Editing a minibinder against Synechococcus orotate phosphoribosyltransferase

The starting design is an 83-residue helical minibinder set against orotate phosphoribosyltransferase from an unclassified Synechococcus.

Target: MLTSIKSCLKQLLIEPSCAICKRQSIAETDQSDLCQTCQQRLGLAETAIKGLSPLPWRAASWYSGAMRQLILSLRRNQDMGALQAICGILQSDLPQNSLLIPIPGWKARSRSNPLPELICRCLERPTLQVLQRCRPTVGQHRLNRQQRESNQCGSFTLKQTSTQSTSHPWTCLPRQQQVWLVDDIVTTGATVLAAHQVLQASGTTIQGVLCLARTPWEFHPVI

Starting design: MDKDFEEKAKEEKEKLEKFDEDIKEIAKRIELSLENAQEAEDIFMLYDEFVFGVEEGDDEDDIMEIYEDFMEIYESFNKQVNN

This is the structural model for those sequences.
Amino acid sequence: MLTSIKSCLKQLLIEPSCAICKRQSIAETDQSDLCQTCQQRLGLAETAIKGLSPLPWRAASWYSGAMRQLILSLRRNQDMGALQAICGILQSDLPQNSLLIPIPGWKARSRSNPLPELICRCLERPTLQVLQRCRPTVGQHRLNRQQRESNQCGSFTLKQTSTQSTSHPWTCLPRQQQVWLVDDIVTTGATVLAAHQVLQASGTTIQGVLCLARTPWEFHPVI
Amino acid sequence: MDKDFEEKAKEEKEKLEKFDEDIKEIAKRIELSLENAQEAEDIFMLYDEFVFGVEEGDDEDDIMEIYEDFMEIYESFNKQVNN
Repeated sequence: MLTSIKSCLKQLLIEPSCAICKRQSIAETDQSDLCQTCQQRLGLAETAIKGLSPLPWRAASWYSGAMRQLILSLRRNQDMGALQAICGILQSDLPQNSLLIPIPGWKARSRSNPLPELICRCLERPTLQVLQRCRPTVGQHRLNRQQRESNQCGSFTLKQTSTQSTSHPWTCLPRQQQVWLVDDIVTTGATVLAAHQVLQASGTTIQGVLCLARTPWEFHPVI
Repeated sequence: MDKDFEEKAKEEKEKLEKFDEDIKEIAKRIELSLENAQEAEDIFMLYDEFVFGVEEGDDEDDIMEIYEDFMEIYESFNKQVNN
């Protein structure tokens, strides 16, 4: 009995299985952590999909169907194996001299989004957590339009990393670094544009945005 | 203050239908400027999180949190349209 259980567990631990469904064996020659069924369901290819609007962006897939379900579940459960498998799509053509700036995660009463920072960990590139959210009232969703136009606080500010005697780490970036914003989902692009504007005002030029999914857009800027 | 079960179920269904209609209506009216794009993003994600919470059987208080956040954006949007 005990020996039989150990043998069964060893087979499960040794036999490679899909990081998403946890059931199907994966082809060893493919070197992928995902079975073909999950790749097709999630709309995953060998490399990221790309676009230019409103900023240059790369996504592992489109935000719909099974990918939507997976990302929203990952916000809650943080299945790092699944997350790492998706991030492999982004990592496959990400330059080695990339530097990552995550959109800050958030936590409300019953909901949270820790994914941007976790994505950065999966991509295994130098990461600077230099953005912070302005202090919005819970359920207020920031300032009204008139306050935003007359106020110095937008959606983000840069973190004060030291007293006035030392420079920010990002002010010493090598000129050859490719800086990327990281978020889990890009919809209209408003969030990444706000982050970009803060970074641009501080003298940082970004290469683009990395995300798990981009919306397929009927009411995006293209319209 | 107790309502029969049937009346409470009808009220919840009507709230969900109104929320879905409000989201769709706002999405149709939003033109993409930086200000409008942020509202559209918030509305889209709130709608999608609401649907996901219902699909997952989330607690009613958690679902109502999403609705309250949506209503704040919706009220701001209505003030802009009624200028």

The binder's second helix makes most of the contacts. Its Glu41 hydrogen-bonds to the target's Thr187–Thr191 segment, its Phe44 and Asp48 meet target Tyr63, and its Phe52 rests on the target helix bearing Leu72. From the third helix, Glu65 and Asp69 reach the target's Arg109–Arg111 patch. All structures and outcomes here are computed predictions, not laboratory measurements. Each round edits the binder and compares it with the baseline, the best design so far.

Round 1. Aspartate goes in place of both Glu41 and Glu55. Put simply, the pair is predicted to make the binder stick less tightly. The pose shifts, and Asp41 still hydrogen-bonds to the target threonines, but Asp55 loses the salt bridge to target Arg68 and the hydrogen bond to target Gln69. Aspartate is one carbon shorter, so reach may be the problem.

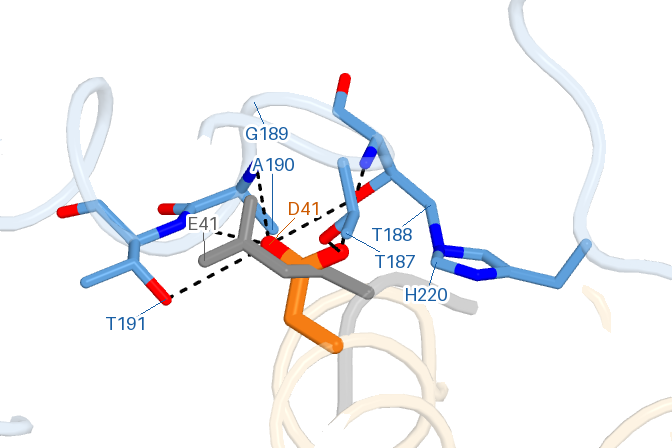
Aspartate in place of Glu41 near target Thr187, Thr188 and Thr191, with the old side chain gray, the new one orange and target residues blue. Here and below, any dashes link polar atoms that lie close in one sampled model; the discussion ignores those that don't recur across predictions.

Round 2. With glutamate in place of Gln38 and arginine in place of Asp69, the modelled hold on the target is far looser than the baseline's. Glu38 still lies against target Ala190, while Arg69 gives up the salt bridge to target Arg111 and only grazes target Ala108. The pose moves, plausibly because a positive charge now faces an arginine-rich patch.

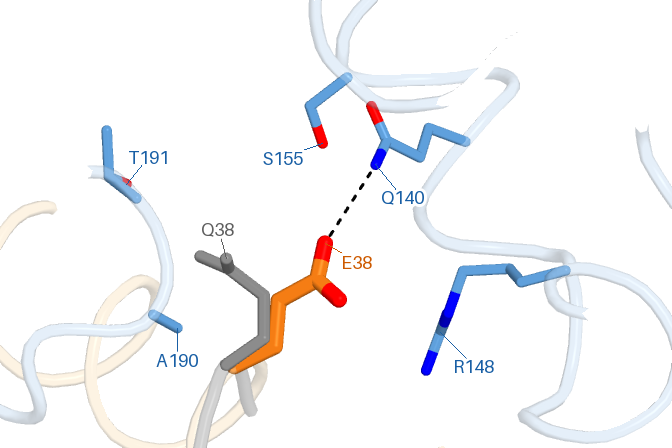
Glutamate in place of Gln38, with target Arg148, Ser155 and Ala190.

Round 3. Leucine in place of Phe44, with tyrosine in place of Phe52, greatly weakens predicted binding. Tyr52 keeps the old ring's contacts in a shifted pose. Leu44 loses the packing against target Tyr63, Thr187 and Thr215, so the smaller side chain at 44 is the likelier cause.

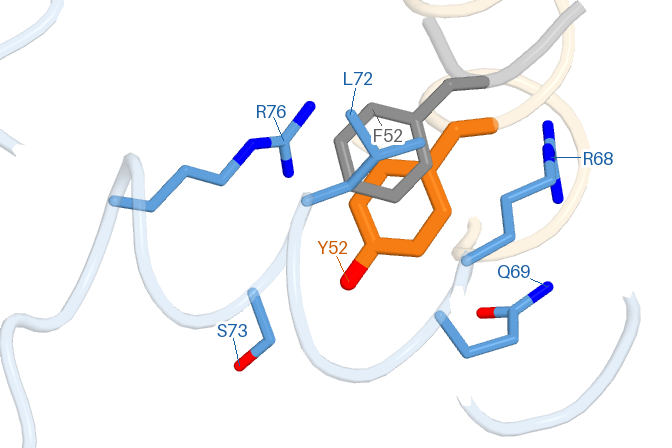
Tyrosine in place of Phe52, with target Gln69, Leu72, Ser73 and Arg76.

Round 4. Due to lysine in place of Glu68 and threonine in place of Asp69, the computed interaction is severely undermined. Binder position 68 has no steady contact either way. Thr69 trades the salt bridge to target Arg111 for packing on target His141, and the pose shifts. Both edits remove negative charge from a helix facing arginines, which may explain the loss.

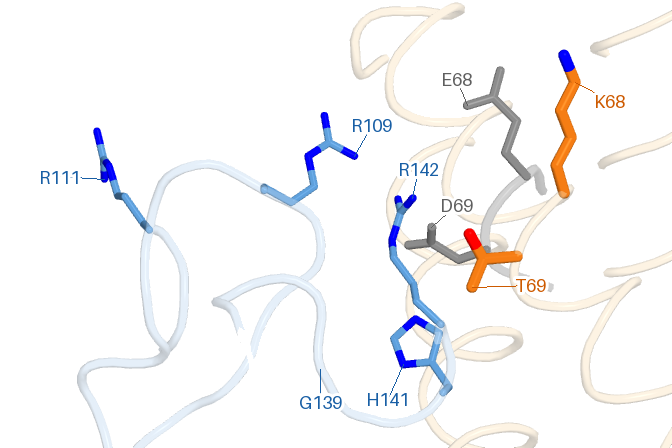
Lysine in place of Glu68 and threonine in place of Asp69, with target Arg109, Arg111 and His141.

Round 5. Aspartate goes in place of Glu41 and arginine in place of Asp42. In short, this binder is expected to stick less tightly. Asp41 keeps hydrogen bonds to target Thr187 and Thr188 but misses Ala190 and Thr191, suggesting a less complete fit. Arg42 finds no steady partner, where Asp42 only brushed target His141.

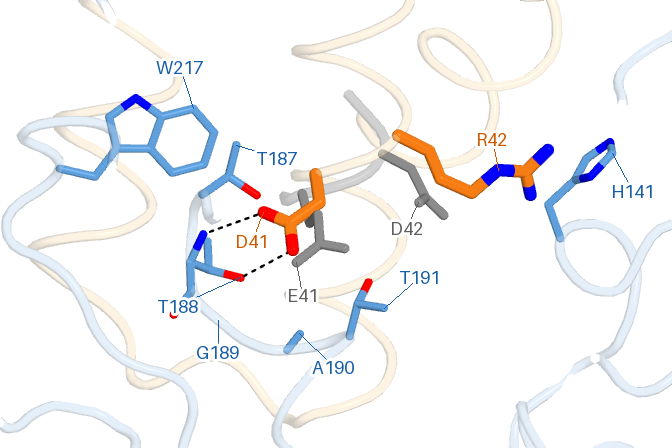
Aspartate in place of Glu41 and arginine in place of Asp42, with target His141, Thr187, Thr188 and Thr191.

Round 6. With tyrosine in place of Glu49 and tryptophan in place of Glu65, the predicted hold is far looser than the baseline's. The variant has no reliable placement, so its contacts are unknown. The glutamates formed salt bridges with target Arg75, Arg109 and Arg111, and large neutral rings may fit poorly there.

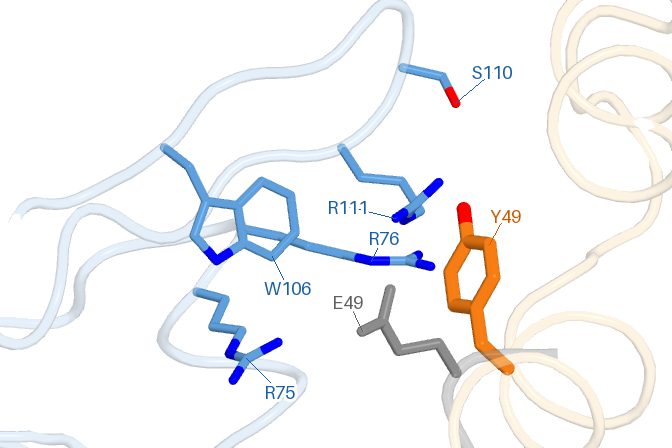
Tyrosine in place of Glu49, laid onto the earlier design's pose, with target Arg75, Trp106 and Arg111.

Round 7. Proline in place of Leu32, with phenylalanine in place of Asp48, sharply weakens modelled binding. The pose is too uncertain to read. Leu32 lay against target Phe219, while Asp48 hydrogen-bonded to target Tyr63 and paired with target Arg68. Phenylalanine can make neither polar link and proline restricts the backbone, so either edit could be responsible.

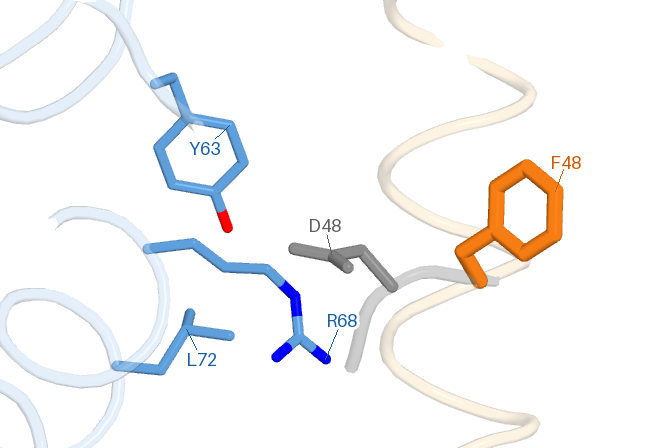
Phenylalanine in place of Asp48, laid onto the earlier design's pose, with target Tyr63, Arg68 and Leu72.

Round 8. Due to aspartate in place of both Glu41 and Glu65, the predicted interaction is undermined. Asp41 holds the target threonines in a shifted pose. Asp65 loses the salt bridges to target Arg109 and Arg111 and the hydrogen bond to target Ser110. The charge is unchanged, so length appears to matter.

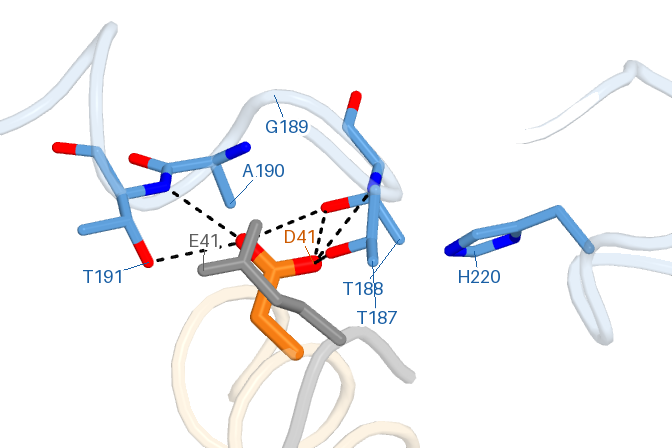
Aspartate in place of Glu41, with target Thr187, Thr188, Ala190 and Thr191.

Round 9. Tyrosine goes in place of Glu65 and lysine in place of Glu68. Put simply, the binder is modelled to stick less tightly. Tyr65 still lies against target Arg109, but the salt bridges and hydrogen bond are gone, and Lys68 again has no steady partner. Packing alone seems not to replace the carboxylate.

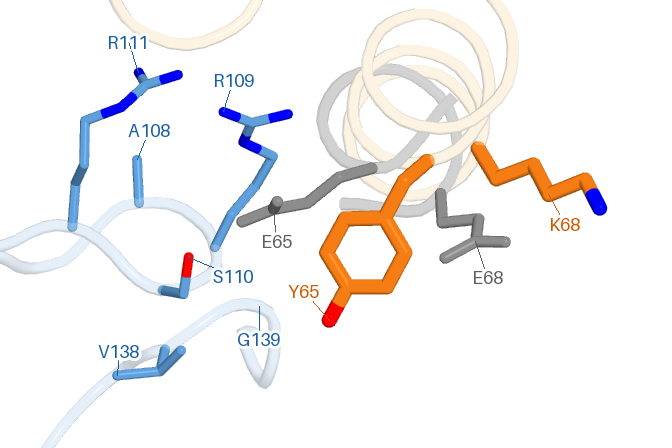
Tyrosine in place of Glu65 and lysine in place of Glu68, with target Arg109, Ser110 and Arg111.

Round 10. With valine in place of Leu34 and lysine in place of Glu35, the computed hold is about as firm as the baseline's, which stays. Val34 leaves target Leu193, and Lys35 drops the salt bridge to target Arg145. These contacts look dispensable, though ending Glu35's repulsion with target Glu149 may offset some loss.

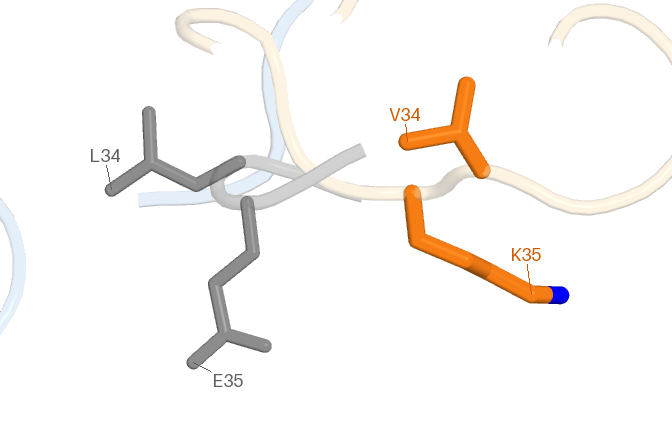
Valine in place of Leu34 and lysine in place of Glu35, with the old binder laid onto the new pose and no target residue near enough to draw.

Round 11. Leucine in place of Glu55, with aspartate in place of Glu65, greatly weakens predicted binding. Neither new residue touches the target steadily, so their links to target Arg68, Gln69 and Arg109–Arg111 vanish together. The drop exceeds that of round 8, which also has Asp65, hinting that Glu55 contributes here.

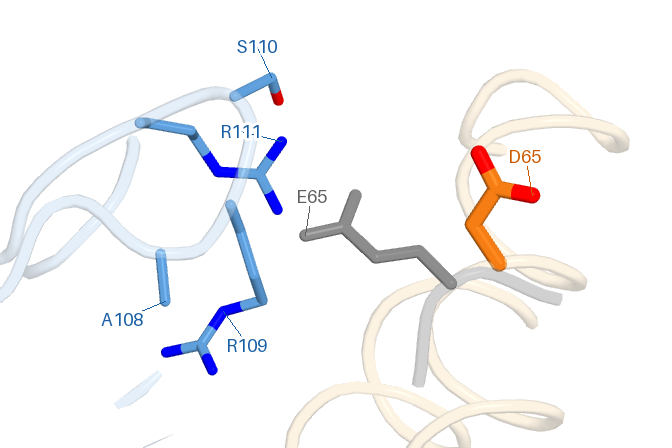
Aspartate in place of Glu65, with target Arg109, Ser110 and Arg111.

Round 12. Due to alanine in place of Glu41 and asparagine in place of Asp48, the modelled interaction is badly undermined. No trustworthy pose emerges. Alanine's side chain cannot hydrogen-bond to the target threonines, and neutral asparagine cannot form a salt bridge with target Arg68. Either loss may unseat the second helix.

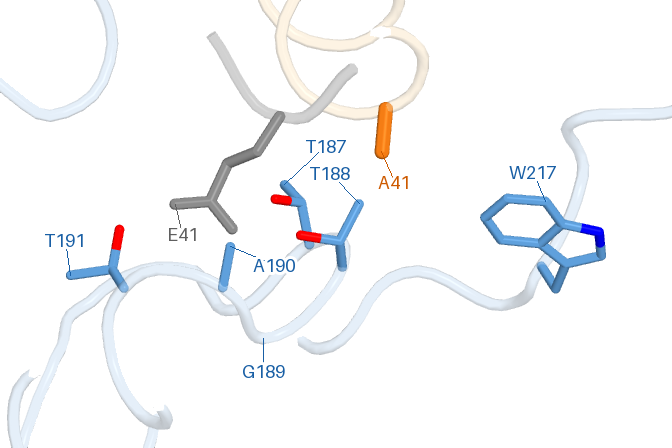
Alanine in place of Glu41, with target Thr187, Thr188 and Thr191.

Round 13. Leucine goes in place of both Asp20 and Glu49. Put simply, the binder is predicted to stick more tightly, and both edits enter the baseline. Position 20 has no steady contact before or after. Leu49 gives up salt bridges to target Arg75 and Arg111, only skimming them and target Leu72. Elsewhere, binder Gln38 gains a hydrogen bond to target Ser155, and Glu41 one to the backbone of target Gly189. Both also appear in the much weaker round 3 variant, so the contacts do not clearly explain the gain.

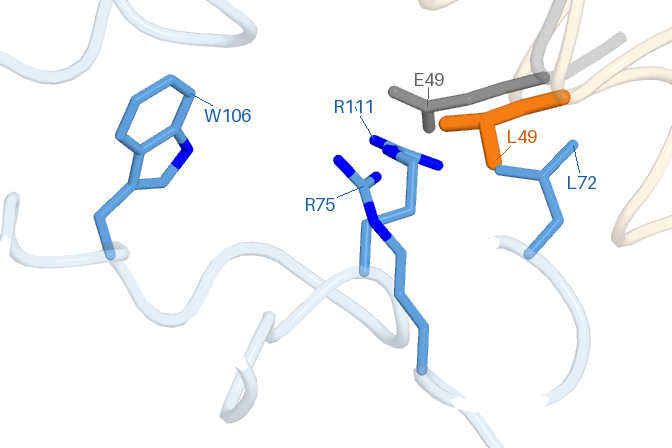
Leucine in place of Glu49, with target Leu72, Arg75, Trp106 and Arg111.

Round 14. With tyrosine in place of Glu35 and methionine in place of Gln38, the predicted hold is looser than the new baseline's. Tyr35 finds target Gln140 and Gly154, and Met38 extends its packing from target Ala190 to Thr191 and Ala194. However, the hydrogen bond to target Ser155 goes and the pose shifts, which may outweigh the added packing.

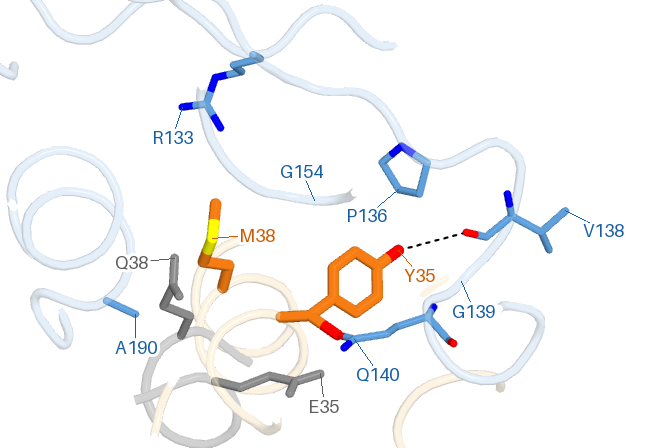
Tyrosine in place of Glu35 and methionine in place of Gln38, with target Gln140, Gly154 and Ala190.

Round 15. Arginine in place of Glu41, with aspartate in place of Glu56, sharply weakens computed binding. The variant cannot be placed with confidence. Glu56 only grazed target Arg76, so suspicion falls on position 41. Threonine hydroxyls and backbone NH groups there suit a carboxylate, and arginine is bulky and positive.

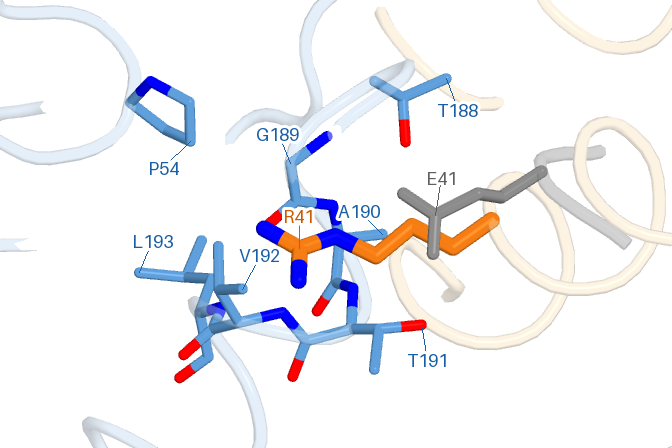
Arginine in place of Glu41, laid onto the earlier design's pose, with target Thr188, Gly189, Ala190 and Thr191.

Round 16. With isoleucine in place of Leu49 and glycine in place of Asp58, the predicted interaction is essentially undisturbed, and the baseline stays. Ile49 skims target Leu72 and Arg75 much as leucine did. Gly58 loses the salt bridge to target Arg76, perhaps offset by new ones from binder Glu68 and Glu72 to target Arg109.

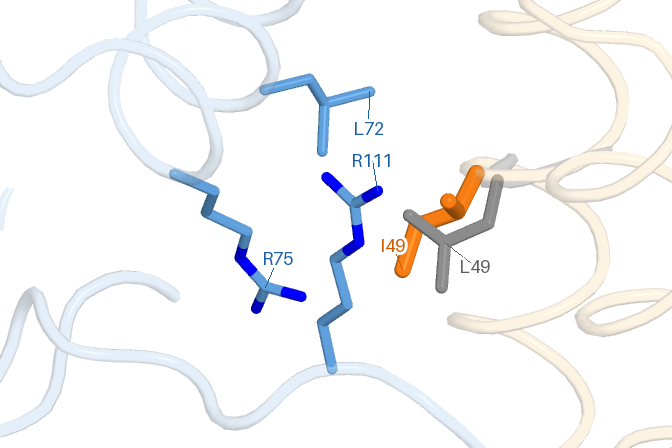
Isoleucine in place of Leu49, with target Leu72, Arg75 and Arg111.

Round 17. Isoleucine goes in place of Met45 and tryptophan in place of Asp62. In short, the binder is expected to stick more tightly, and both edits are kept. In a shifted pose, Ile45 retains target Ile185 and adds Tyr63. Trp62 lies against target Arg76, where Asp62 had no steady contact in the baseline. Branched nonpolar packing and a ring against arginine are both plausible gains, and this round cannot separate them.

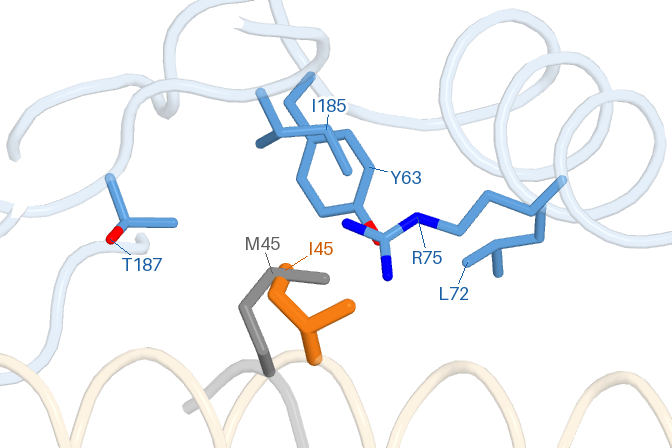
Isoleucine in place of Met45, with target Tyr63, Leu72 and Ile185.

The round 17 design is the best overall, carrying Leu20, Ile45, Leu49 and Trp62. It is predicted to bind far better than the start, with a confidently modelled interface.

Final design: MDKDFEEKAKEEKEKLEKFLEDIKEIAKRIELSLENAQEAEDIFILYDLFVFGVEEGDDEDWIMEIYEDFMEIYESFNKQVNN

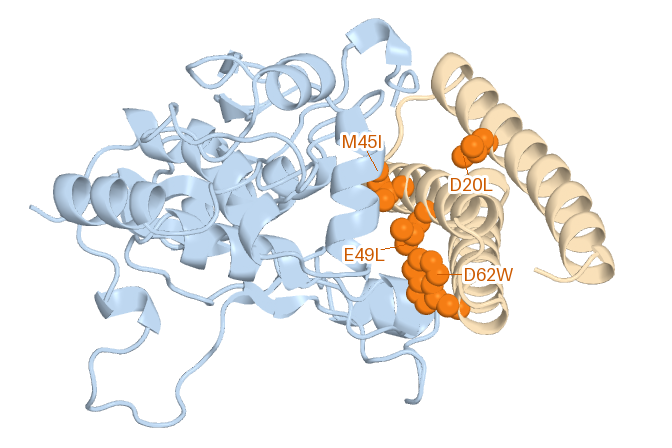
The final complex, with the target pale blue, the binder pale orange and side chains that differ from the start as orange spheres.

Every round pairs its edits, so preferences at single positions are inferences. The predictions favor glutamate at binder position 41, hydrogen-bonded into target Thr187–Thr191, with Gln38 reaching target Ser155 nearby. They also favor Asp48 against target Tyr63, and Glu65 and Asp69 facing target Arg109–Arg111.

Between these polar anchors, the predictions favor nonpolar packing: an aromatic ring at binder position 44, which finishes against target Pro221, isoleucine at 45 on target Tyr63 and Ile185, and leucine or isoleucine at 49 beside target Leu72. Binder Phe52 covers target Leu72 and Ser73, and Trp62 meets target Arg76. The starting salt bridges from binder positions 35, 49 and 58 appear expendable.

The predictions disfavor shortening or replacing the binder's glutamates at 41, 55 and 65, removing its negative charge at 48 or 69, shrinking Phe44, and turning positive side chains toward the target's arginines.